# Mutating a nanobody against a clan AA aspartic protease

The chemical problem at this site was that greasy and charged groups lay side by side. The target, a clan AA aspartic protease from Candidatus Marsarchaeota group 2 (possibly one domain of the protein), offered strands bearing hydrophobic side chains among lysine and glutamate, plus a helical stretch rich in charge. A binder had to cover the nonpolar surface without leaving buried charges unpaired.

Target sequence: MNVQLKVAGFTGEFKVDTGFDGTLLVDSRLFDGIPGGVQGSAVFRTAAGPVNGFAKLAVVEFGSKKLEAVAYHVLGFDVNLVGEPLIRRLGVLLDYKEGRVVDP

Starting nanobody (VHH): QVQLVQSGGGLVQAGGSLRLSCAASVRGYKIIIMGWYRQAPGKQRELVADISLTRFANYADSGKGRFTISRDNAKNTVYLQMNRLKPEDTAVYYCHALLIGPRIENAWGQGTQVTVSS

Backbone model:
Amino acid sequence: MNVQLKVAGFTGEFKVDTGFDGTLLVDSRLFDGIPGGVQGSAVFRTAAGPVNGFAKLAVVEFGSKKLEAVAYHVLGFDVNLVGEPLIRRLGVLLDYKEGRVVDP
Amino acid sequence: QVQLVQSGGGLVQAGGSLRLSCAASVRGYKIIIMGWYRQAPGKQRELVADISLTRFANYADSGKGRFTISRDNAKNTVYLQMNRLKPEDTAVYYCHALLIGPRIENAWGQGTQVTVSS
Repeated sequence: MNVQLKVAGFTGEFKVDTGFDGTLLVDSRLFDGIPGGVQGSAVFRTAAGPVNGFAKLAVVEFGSKKLEAVAYHVLGFDVNLVGEPLIRRLGVLLDYKEGRVVDP
Repeated sequence: QVQLVQSGGGLVQAGGSLRLSCAASVRGYKIIIMGWYRQAPGKQRELVADISLTRFANYADSGKGRFTISRDNAKNTVYLQMNRLKPEDTAVYYCHALLIGPRIENAWGQGTQVTVSS
């Protein structure tokens, strides 16, 4: 299931990942475009073992909803993922029966 | 270790005001988002408001226009000013923090009861 989000003014398509804890993973292109510098780093556990990720704060938009969230870029992983908790903060409704996002 | 200690709840008449506080004690982590959730009996916990370390505030519709969230980064403390309280605001209010350090962590306060009488 995918959702379109605007991250720091740039629209990207994000896979909703119910196992992801409350933040964004962004590809390198989106990450480089986020202003305001790196805020910190964390180690992510992956199937291939631990990898480093770097964090920025980004304004995230869906419809009329706008908030700041942590966006991570994980070294060597060019993916766009969004955790379900952040989806809920944005007020996005998920239709699991049809596998699509319902605009609130 | 991370500890969130809440204060400021209680009983108030409808139309009144309350201010909630939550102080964080943390080592080795940067607190990126702080906020407030609430849970009424038999209901799911729901977001009330959150605020980033750059003080970008986000409000749920239920309290928009009545509630103000603020943050003192030097004290690692978040505040929720609740004005024009209604009986439907009655709930246990929980402080929340999203932290970055060796891992991503979510921390929760102990909860504080807010009761709004009609």

All structures and binding effects here were computed, and would need confirming by experiment. Numbering runs sequentially along each chain, without an antibody scheme.

In the starting model, the binder's CDR1 met target Gln39, Leu57 and Val70. CDR2 lay along target Lys65 to Glu68 and formed a salt bridge to Arg89, while CDR3 covered target Phe44, Val70 and Tyr72. A script chose the mutations, and each step was compared with the baseline, meaning the best design up to that point.

## Step 1: I32V and F56S

With I32V and F56S, predicted affinity worsened sharply. Binder Ile32 in CDR1 had rested on target Leu57 and Val70, and Phe56 in CDR2 on Lys66, Leu67 and Glu68. The variant could not be placed reliably. Both mutations removed nonpolar surface, a plausible cause, and the starting design stayed the baseline.

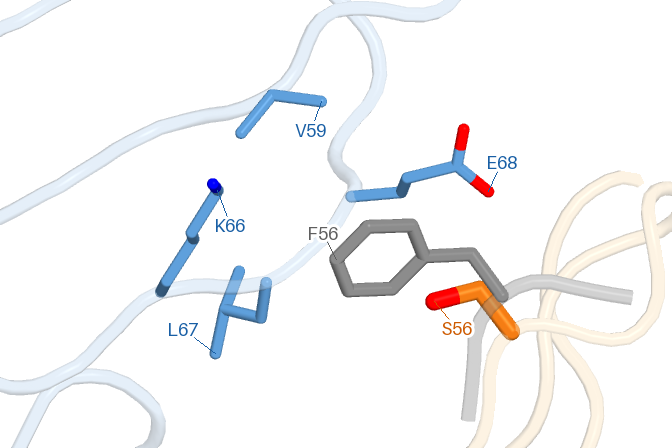
F56S near target Val59, Lys66, Leu67 and Glu68, with the old side chain gray, the new one orange and the target's residues blue. Here and below, any dashes link polar atoms that lie close in one sampled model; only those that persist from model to model count as bonds in the text.

## Step 2: K30Y, I100Y and G101F

Adding K30Y, I100Y and G101F was expected to make binding far weaker. Binder Lys30 in CDR1 had hydrogen-bonded to target Gln39. In CDR3, Ile100 had covered target Val70 and Tyr72, and Gly101 had grazed Ser41 and Ala42. No trustworthy pose emerged, perhaps because the aromatic rings crowded the strands, and the mutations were dropped.

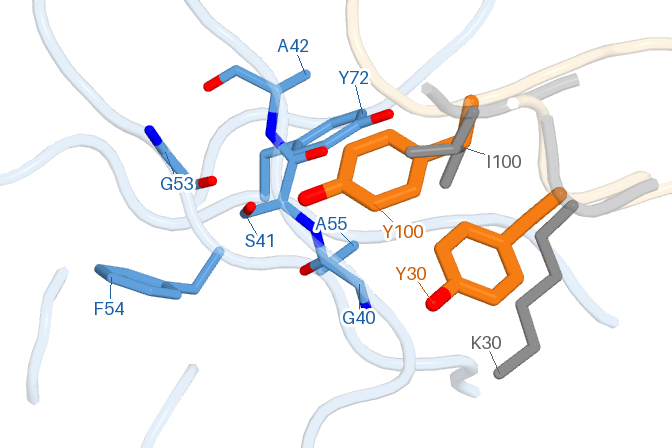
I100Y and K30Y, overlaid on the earlier pose, with target Gly40, Ser41, Ala42, Ala55 and Tyr72.

## Step 3: L53T and T54P

Owing to L53T and T54P in CDR2, the modelled complex weakened greatly. Binder Leu53 had only brushed target Gln39 and Leu57, but Thr54 had hydrogen-bonded to Glu68. Proline has no donor for such a bond and restricts the backbone. That explanation was tentative, since the binding mode became uncertain. Neither mutation was kept.

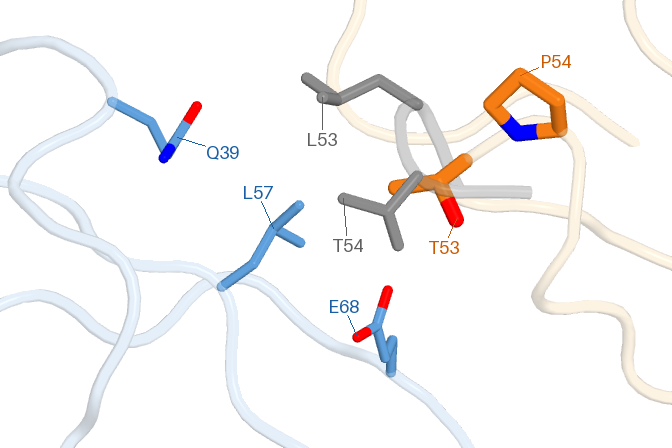
L53T and T54P, overlaid on the earlier pose, with target Gln39, Leu57 and Glu68.

## Step 4: I32F, L53I and N58F

Predicted binding under I32F, L53I and N58F was impaired. Binder Phe32 added target Gln39 to the Leu57 and Val70 contacts, while Ile53 remained marginal. In CDR2, Phe58 kept Asn58's contact with target Leu67 and reached Arg89, but gave up the hydrogen bond to Lys65. Binder Tyr59 also lost its backbone bond to Lys65. The extra packing may not have repaid those polar losses, and the baseline stood.

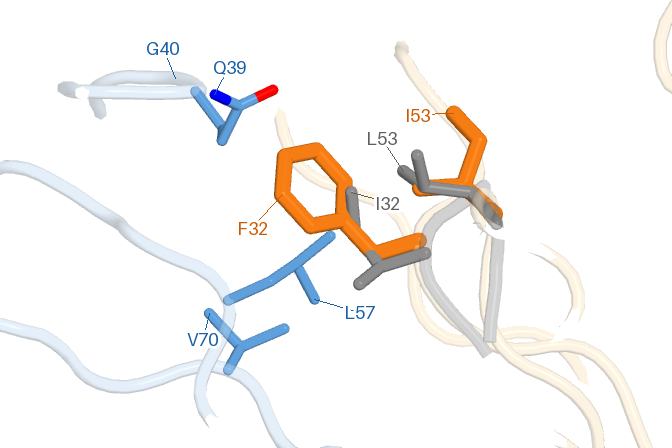
I32F and L53I with target Gln39, Gly40, Leu57 and Val70.

## Step 5: P102W and I104L

The computed result for P102W and I104L in CDR3 was weaker binding. Binder Pro102 had skimmed target Ala42 and Val43, whereas Trp102 made a backbone-to-backbone hydrogen bond with Val43. Meanwhile, replacing Ile104 with leucine kept target Tyr72 but traded Phe44 for Thr23. Leaving the Phe44 ring may have cost more than the new bond returned. The pair was discarded.

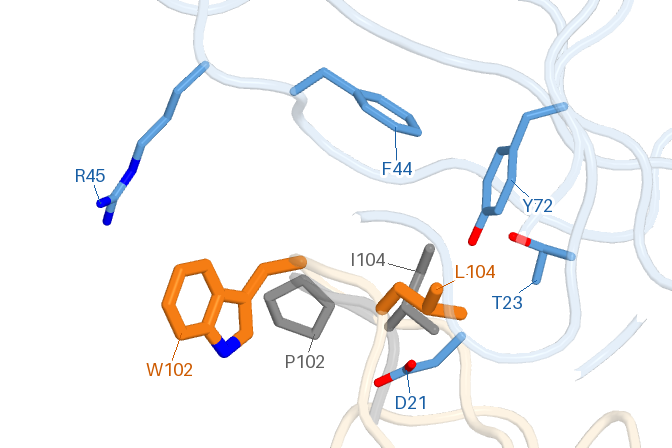
I104L and P102W with target Asp21, Thr23, Phe44, Arg45 and Tyr72.

## Step 6: K30R, D50Q and F56H

With K30R, D50Q and F56H, predicted affinity fell steeply. The mutations replaced the binder's lysine at target Gln39, neutralized the CDR2 aspartate paired with target Arg89, and put a smaller, more polar ring where Phe56 had met Lys66 to Glu68. Without a dependable pose, these effects could not be separated. The baseline was unchanged.

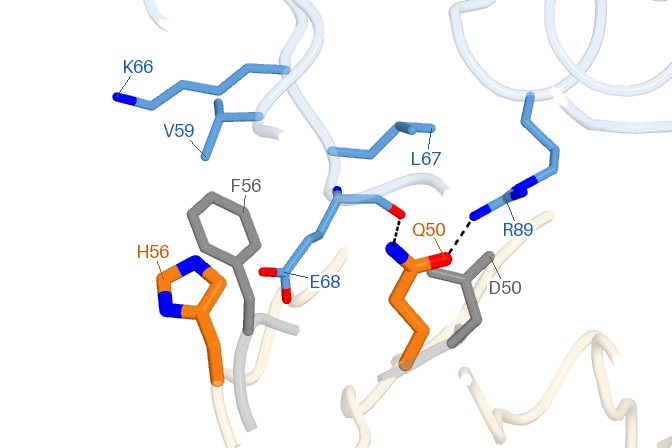
F56H and D50Q with target Val59, Lys66, Leu67, Glu68 and Arg89.

## Step 7: L98Y and I104P

Adding L98Y and I104P to CDR3 was expected to make binding tighter. Binder Leu98 had hardly reached target Thr23 and Val70, but the longer tyrosine settled against both. Pro104 retained target Phe44 and Tyr72 and added Ala42. Elsewhere, binder Ile100 gained target Ala55, and Ile32 lost Leu57. Fuller packing and a stiffer loop could both have helped. The pair became the new baseline.

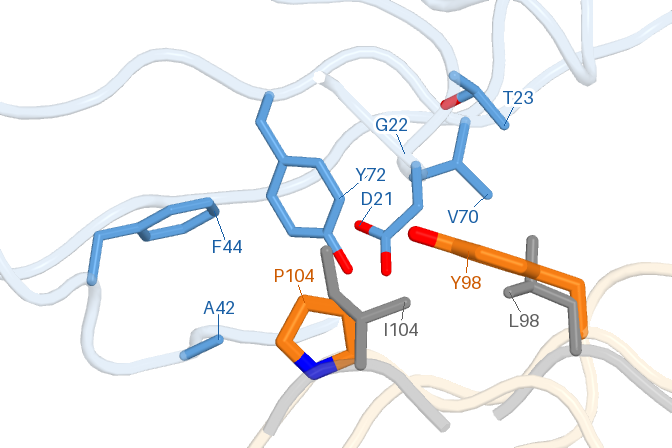
I104P and L98Y with target Thr23, Ala42, Phe44, Val70 and Tyr72.

## Step 8: I32A and T54V

Owing to I32A and T54V, the predicted complex weakened. Binder Ile32 had leaned on target Val70, which alanine scarcely reached. Valine matched Thr54's shape but lacked its hydroxyl, and the hydrogen bond to target Glu68 disappeared. Binder Tyr98 also moved from target Thr23 and Val70 to Arg89. New contacts from binder Lys30 to the target's Gln39 backbone and from Ile33 to Ala69 apparently did not compensate, so the pair was dropped.

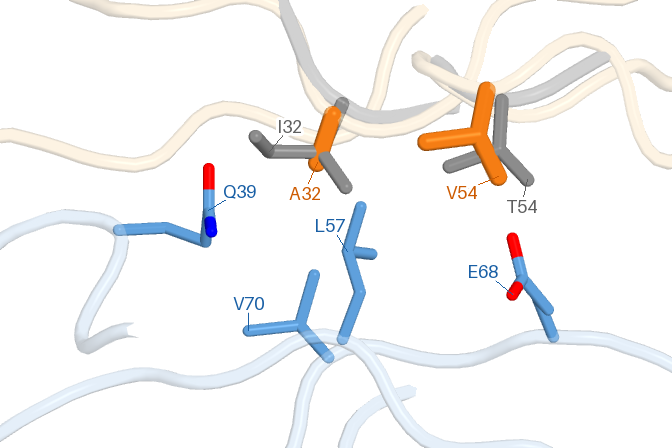
I32A and T54V with target Gln39, Leu57, Glu68 and Val70.

## Step 9: K30N and N58E

Modelled binding under K30N and N58E was severely impaired. Binder Lys30 had hydrogen-bonded to target Gln39, and Asn58 had bonded to Lys65 while touching Leu67. Asparagine may have been too short at position 30, and glutamate may have brought charge too near the leucine. The model found no convincing placement to test either idea, and the baseline held.

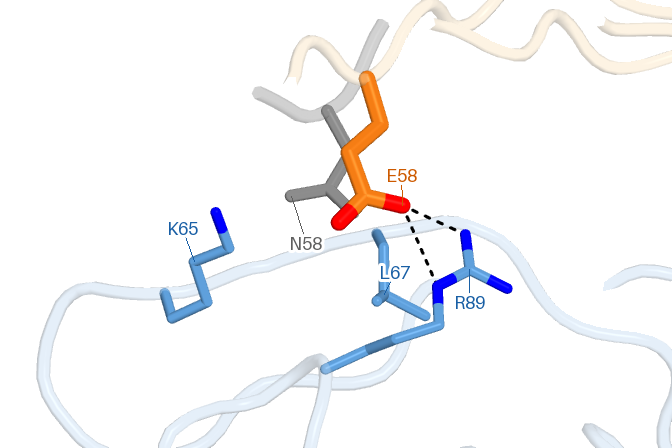
N58E with target Lys65, Leu67 and Arg89.

## Step 10: N58L and G101N

For N58L and G101N, the calculation gave much weaker binding. Leucine removed the binder amide that had bonded to target Lys65. Asparagine added a side chain where binder Gly101 passed close to target Ser41 and Ala42, possibly upsetting the loop's shape. The pose was unreliable, and neither mutation went forward.

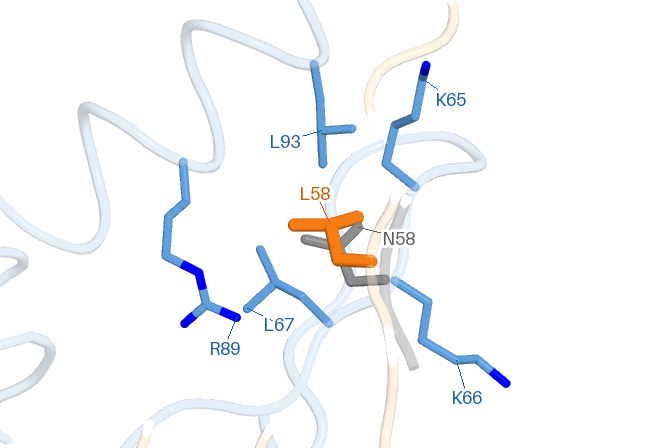
N58L with target Lys65, Lys66, Leu67, Arg89 and Leu93.

## Step 11: F56R and G101V

With F56R and G101V, predicted affinity dropped a long way. Binder Arg56 formed a salt bridge with target Glu68 but lost the phenylalanine's packing against Lys66 and Leu67. Val101 just grazed target Ser41, and binder Lys30 regained its bond to the Gln39 backbone. An exposed ion pair may have been a poor exchange for the ring, though losing the glycine could also have mattered. The baseline remained.

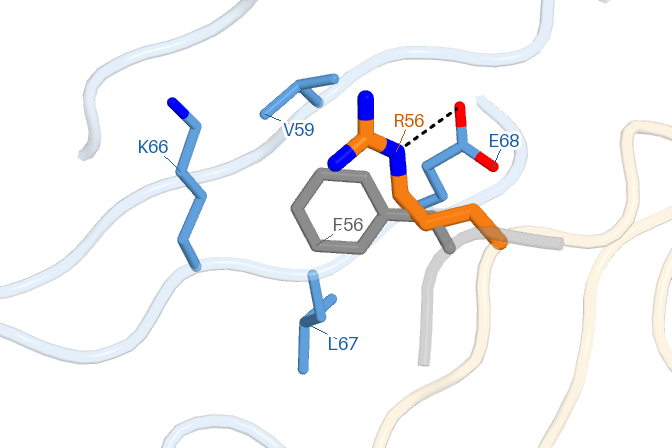
F56R with target Val59, Lys66, Leu67 and Glu68.

## Step 12: D50G and P102A

Introducing D50G and P102A was expected to loosen binding greatly. Glycine deleted the binder carboxylate paired with target Arg89, and alanine relaxed CDR3 where Pro102 had lightly touched target Ala42 and Val43. No reliable complex resulted. As in step 6, the lost salt bridge was a suspect, but not the only one. Both mutations were set aside.

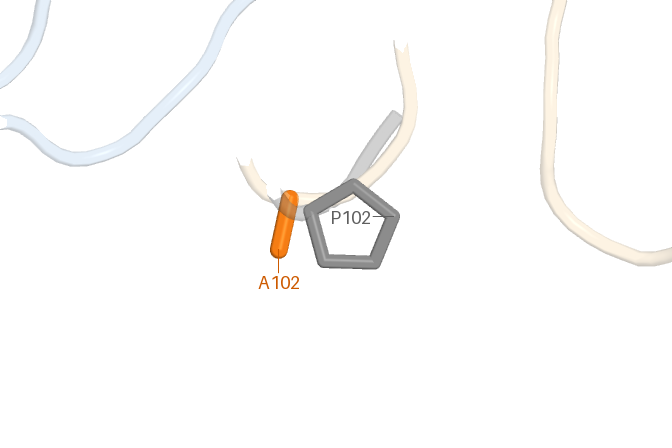
P102A, overlaid on the earlier pose, with no target residue near enough to be drawn.

## Step 13: H96E and L99A

Owing to H96E and L99A in CDR3, the modelled complex strengthened. Binder His96 had made no lasting contact, whereas Glu96 formed a salt bridge with target Arg88 on the helix. Framework Tyr37 also came to rest against that arginine. Position 99 stayed clear of the target before and after. The new charge pair was the likelier explanation, although it was not tested alone. Both mutations entered the baseline.

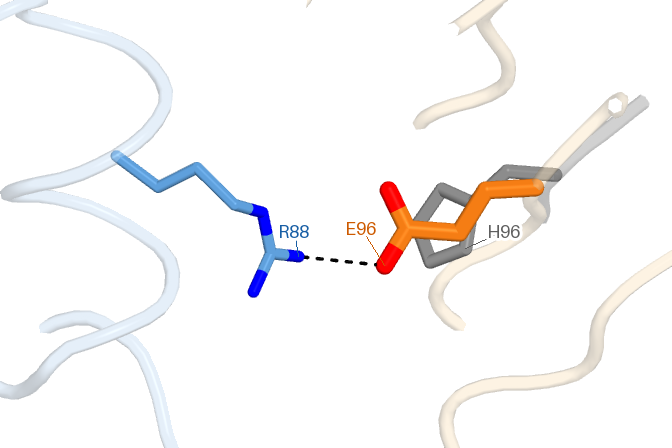
H96E with target Arg88.

## Step 14: S52D and G101S

Predicted binding under S52D and G101S was badly impaired. Binder Ser52 in CDR2 had sat against target Glu68 and hydrogen-bonded to it, so aspartate probably brought two negative charges together. Serine also replaced the binder's glycine beside target Ser41 and Ala42. The variant had no credible pose and was not retained.

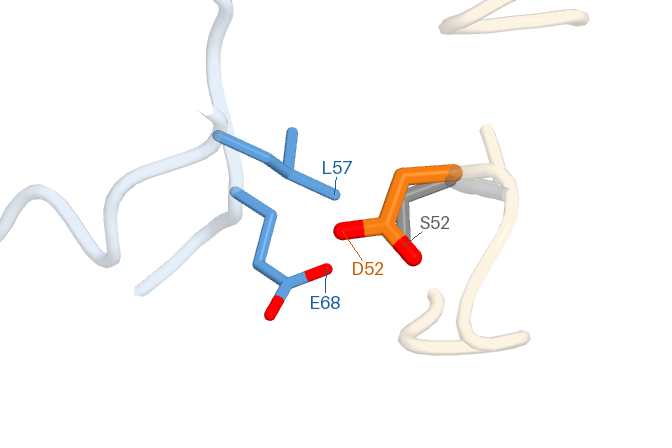
S52D, overlaid on the earlier pose, with target Leu57 and Glu68.

## Step 15: T54V and F56L

The computed outcome for T54V and F56L was far weaker binding. Valine again removed the binder hydroxyl bonded to target Glu68. Leucine kept position 56 hydrophobic but lacked the flat face that had spanned target Lys66 to Glu68. The placement became doubtful, suggesting that nonpolar character alone might not suffice here. The baseline stayed.

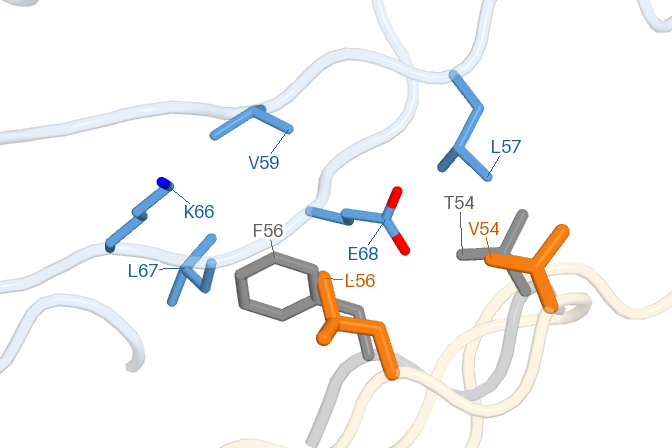
F56L and T54V with target Val59, Lys66, Leu67 and Glu68.

## Step 16: I33Q and P104F

With I33Q and P104F, predicted affinity worsened greatly. Binder Ile33 in CDR1 had lain against target Arg89, while Gln33 bonded to the Glu68 backbone instead. Phe104 kept proline's partners and spread onto target Ser41 and Gly53 to Ala55. However, binder Tyr37 and Glu96 both lost target Arg88, and Tyr98 lost Val70. The larger local footprint seemed to come at the expense of the helix contacts, and the pair was dropped.

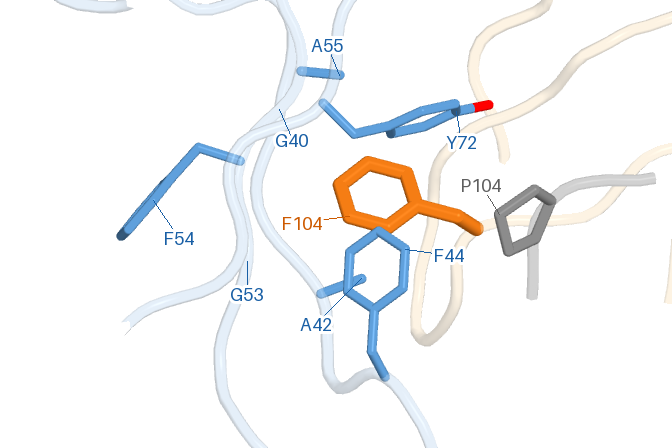
P104F with target Ala42, Phe44, Gly53, Phe54, Ala55 and Tyr72.

## Step 17: N58F, E96H and I100L

Adding N58F, E96H and I100L was predicted to make binding weaker. Binder Phe58 again touched target Leu67 and Arg89 without bonding to Lys65, and His96 gave up the Arg88 salt bridge. Compared with isoleucine, Leu100 kept target Gly40 but exchanged Ala55 and Val70 for Gln39. Binder Ile33, Tyr37 and Asp50 also lost packing against the target's Arg88 and Arg89. A looser hold on the helix was a plausible cause, and the baseline was kept.

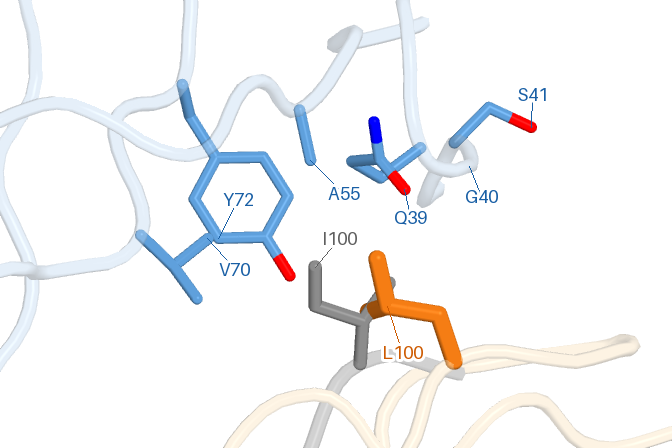
I100L with target Gln39, Gly40, Ala55, Val70 and Tyr72.

## Step 18: S52Y, G101T and P102W

Owing to S52Y, G101T and P102W, the computed complex weakened drastically. Binder Ser52 had fitted against target Glu68, Gly101 had skirted Ser41 and Ala42, and Pro102 by now shared a backbone hydrogen bond with Val43. Every replacement was bulkier, so crowding was possible, but no pose was secure enough to show it. None was carried forward.

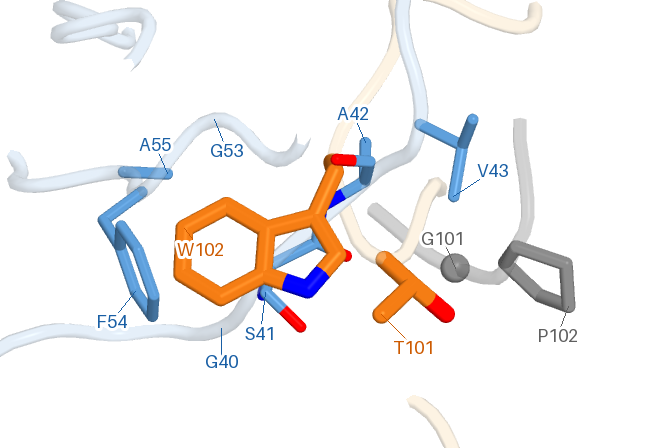
P102W and G101T, overlaid on the earlier pose, with target Gly40, Ser41, Ala42 and Val43.

## Step 19: I32M, R103F and N106D

Predicted binding under I32M, R103F and N106D was improved. Flexible binder Met32 reached target Gln39 and Leu57 as well as isoleucine's partner, Val70. In CDR3, Phe103 lay on target Val43, where arginine had made no persistent contact. Asp106 turned asparagine's faint touch on target Arg88 into a salt bridge, despite sitting near the like charge of Glu84.

Elsewhere, binder Lys30 gained a bond to the target's Gln39 backbone, Ile100 shifted from Val70 to Tyr72, and Pro104 lost Tyr72. Any of the mutations could have contributed, and all were kept.

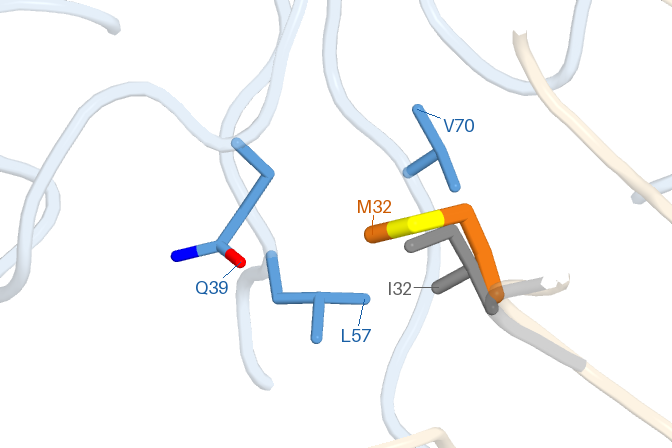
I32M with target Gln39, Leu57 and Val70.

## The resulting design

The step 19 design was the best overall, with a confidently modelled interface and far better predicted binding than the start. It carried I32M, H96E, L98Y, L99A, R103F, I104P and N106D.

Final sequence: QVQLVQSGGGLVQAGGSLRLSCAASVRGYKIMIMGWYRQAPGKQRELVADISLTRFANYADSGKGRFTISRDNAKNTVYLQMNRLKPEDTAVYYCEAYAIGPFPEDAWGQGTQVTVSS

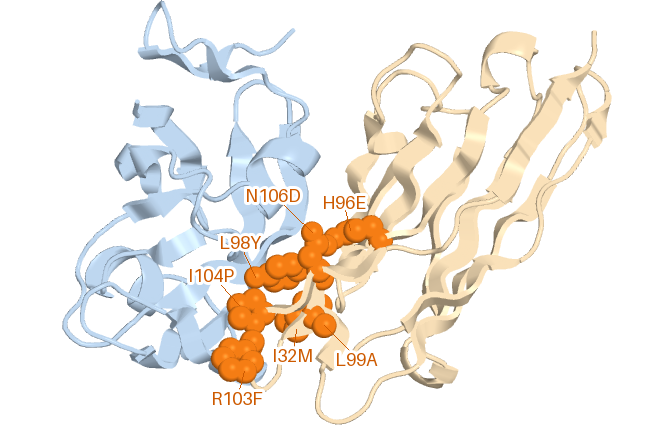
The whole final complex, with the target pale blue, the binder pale orange and side chains differing from the start as orange spheres.

## What this target wants from a binder

At the helix, the predictions favored acidic binder residues: Asp50 for target Arg89, and Glu96 and Asp106 for Arg88. Binder Ile33 and framework Leu47 flanked Arg89, while framework Tyr37 and Trp108 flanked Arg88.

Along the strands, they favored small hydroxyl side chains at binder positions 52 and 54 for target Glu68, phenylalanine at 56 across Val59 and Lys66 to Glu68, and lysine at 30 for Gln39. Asn58 outlasted its replacements, although it ended up touching only target Leu67.

Nonpolar coverage came from binder Met32 over target Leu57 and Val70, Ile100 at Gly40 and Tyr72, Phe103 on Val43, and Pro104 on Ala42 and Phe44. Binder Tyr98 combined packing around target Thr23, Val70 and Pro85 with hydrogen bonds to Tyr72 and the Asp21 backbone. Binder Pro102 paired backbones with target Val43.

The predictions argued against removing the acids, placing negative charge or bulk at binder position 52, losing the hydroxyl at 54, or replacing Phe56 or Gly101. Because mutations always came in groups, these preferences were inferences. More contacts at one residue did not ensure better predicted binding, especially when established contacts elsewhere were lost.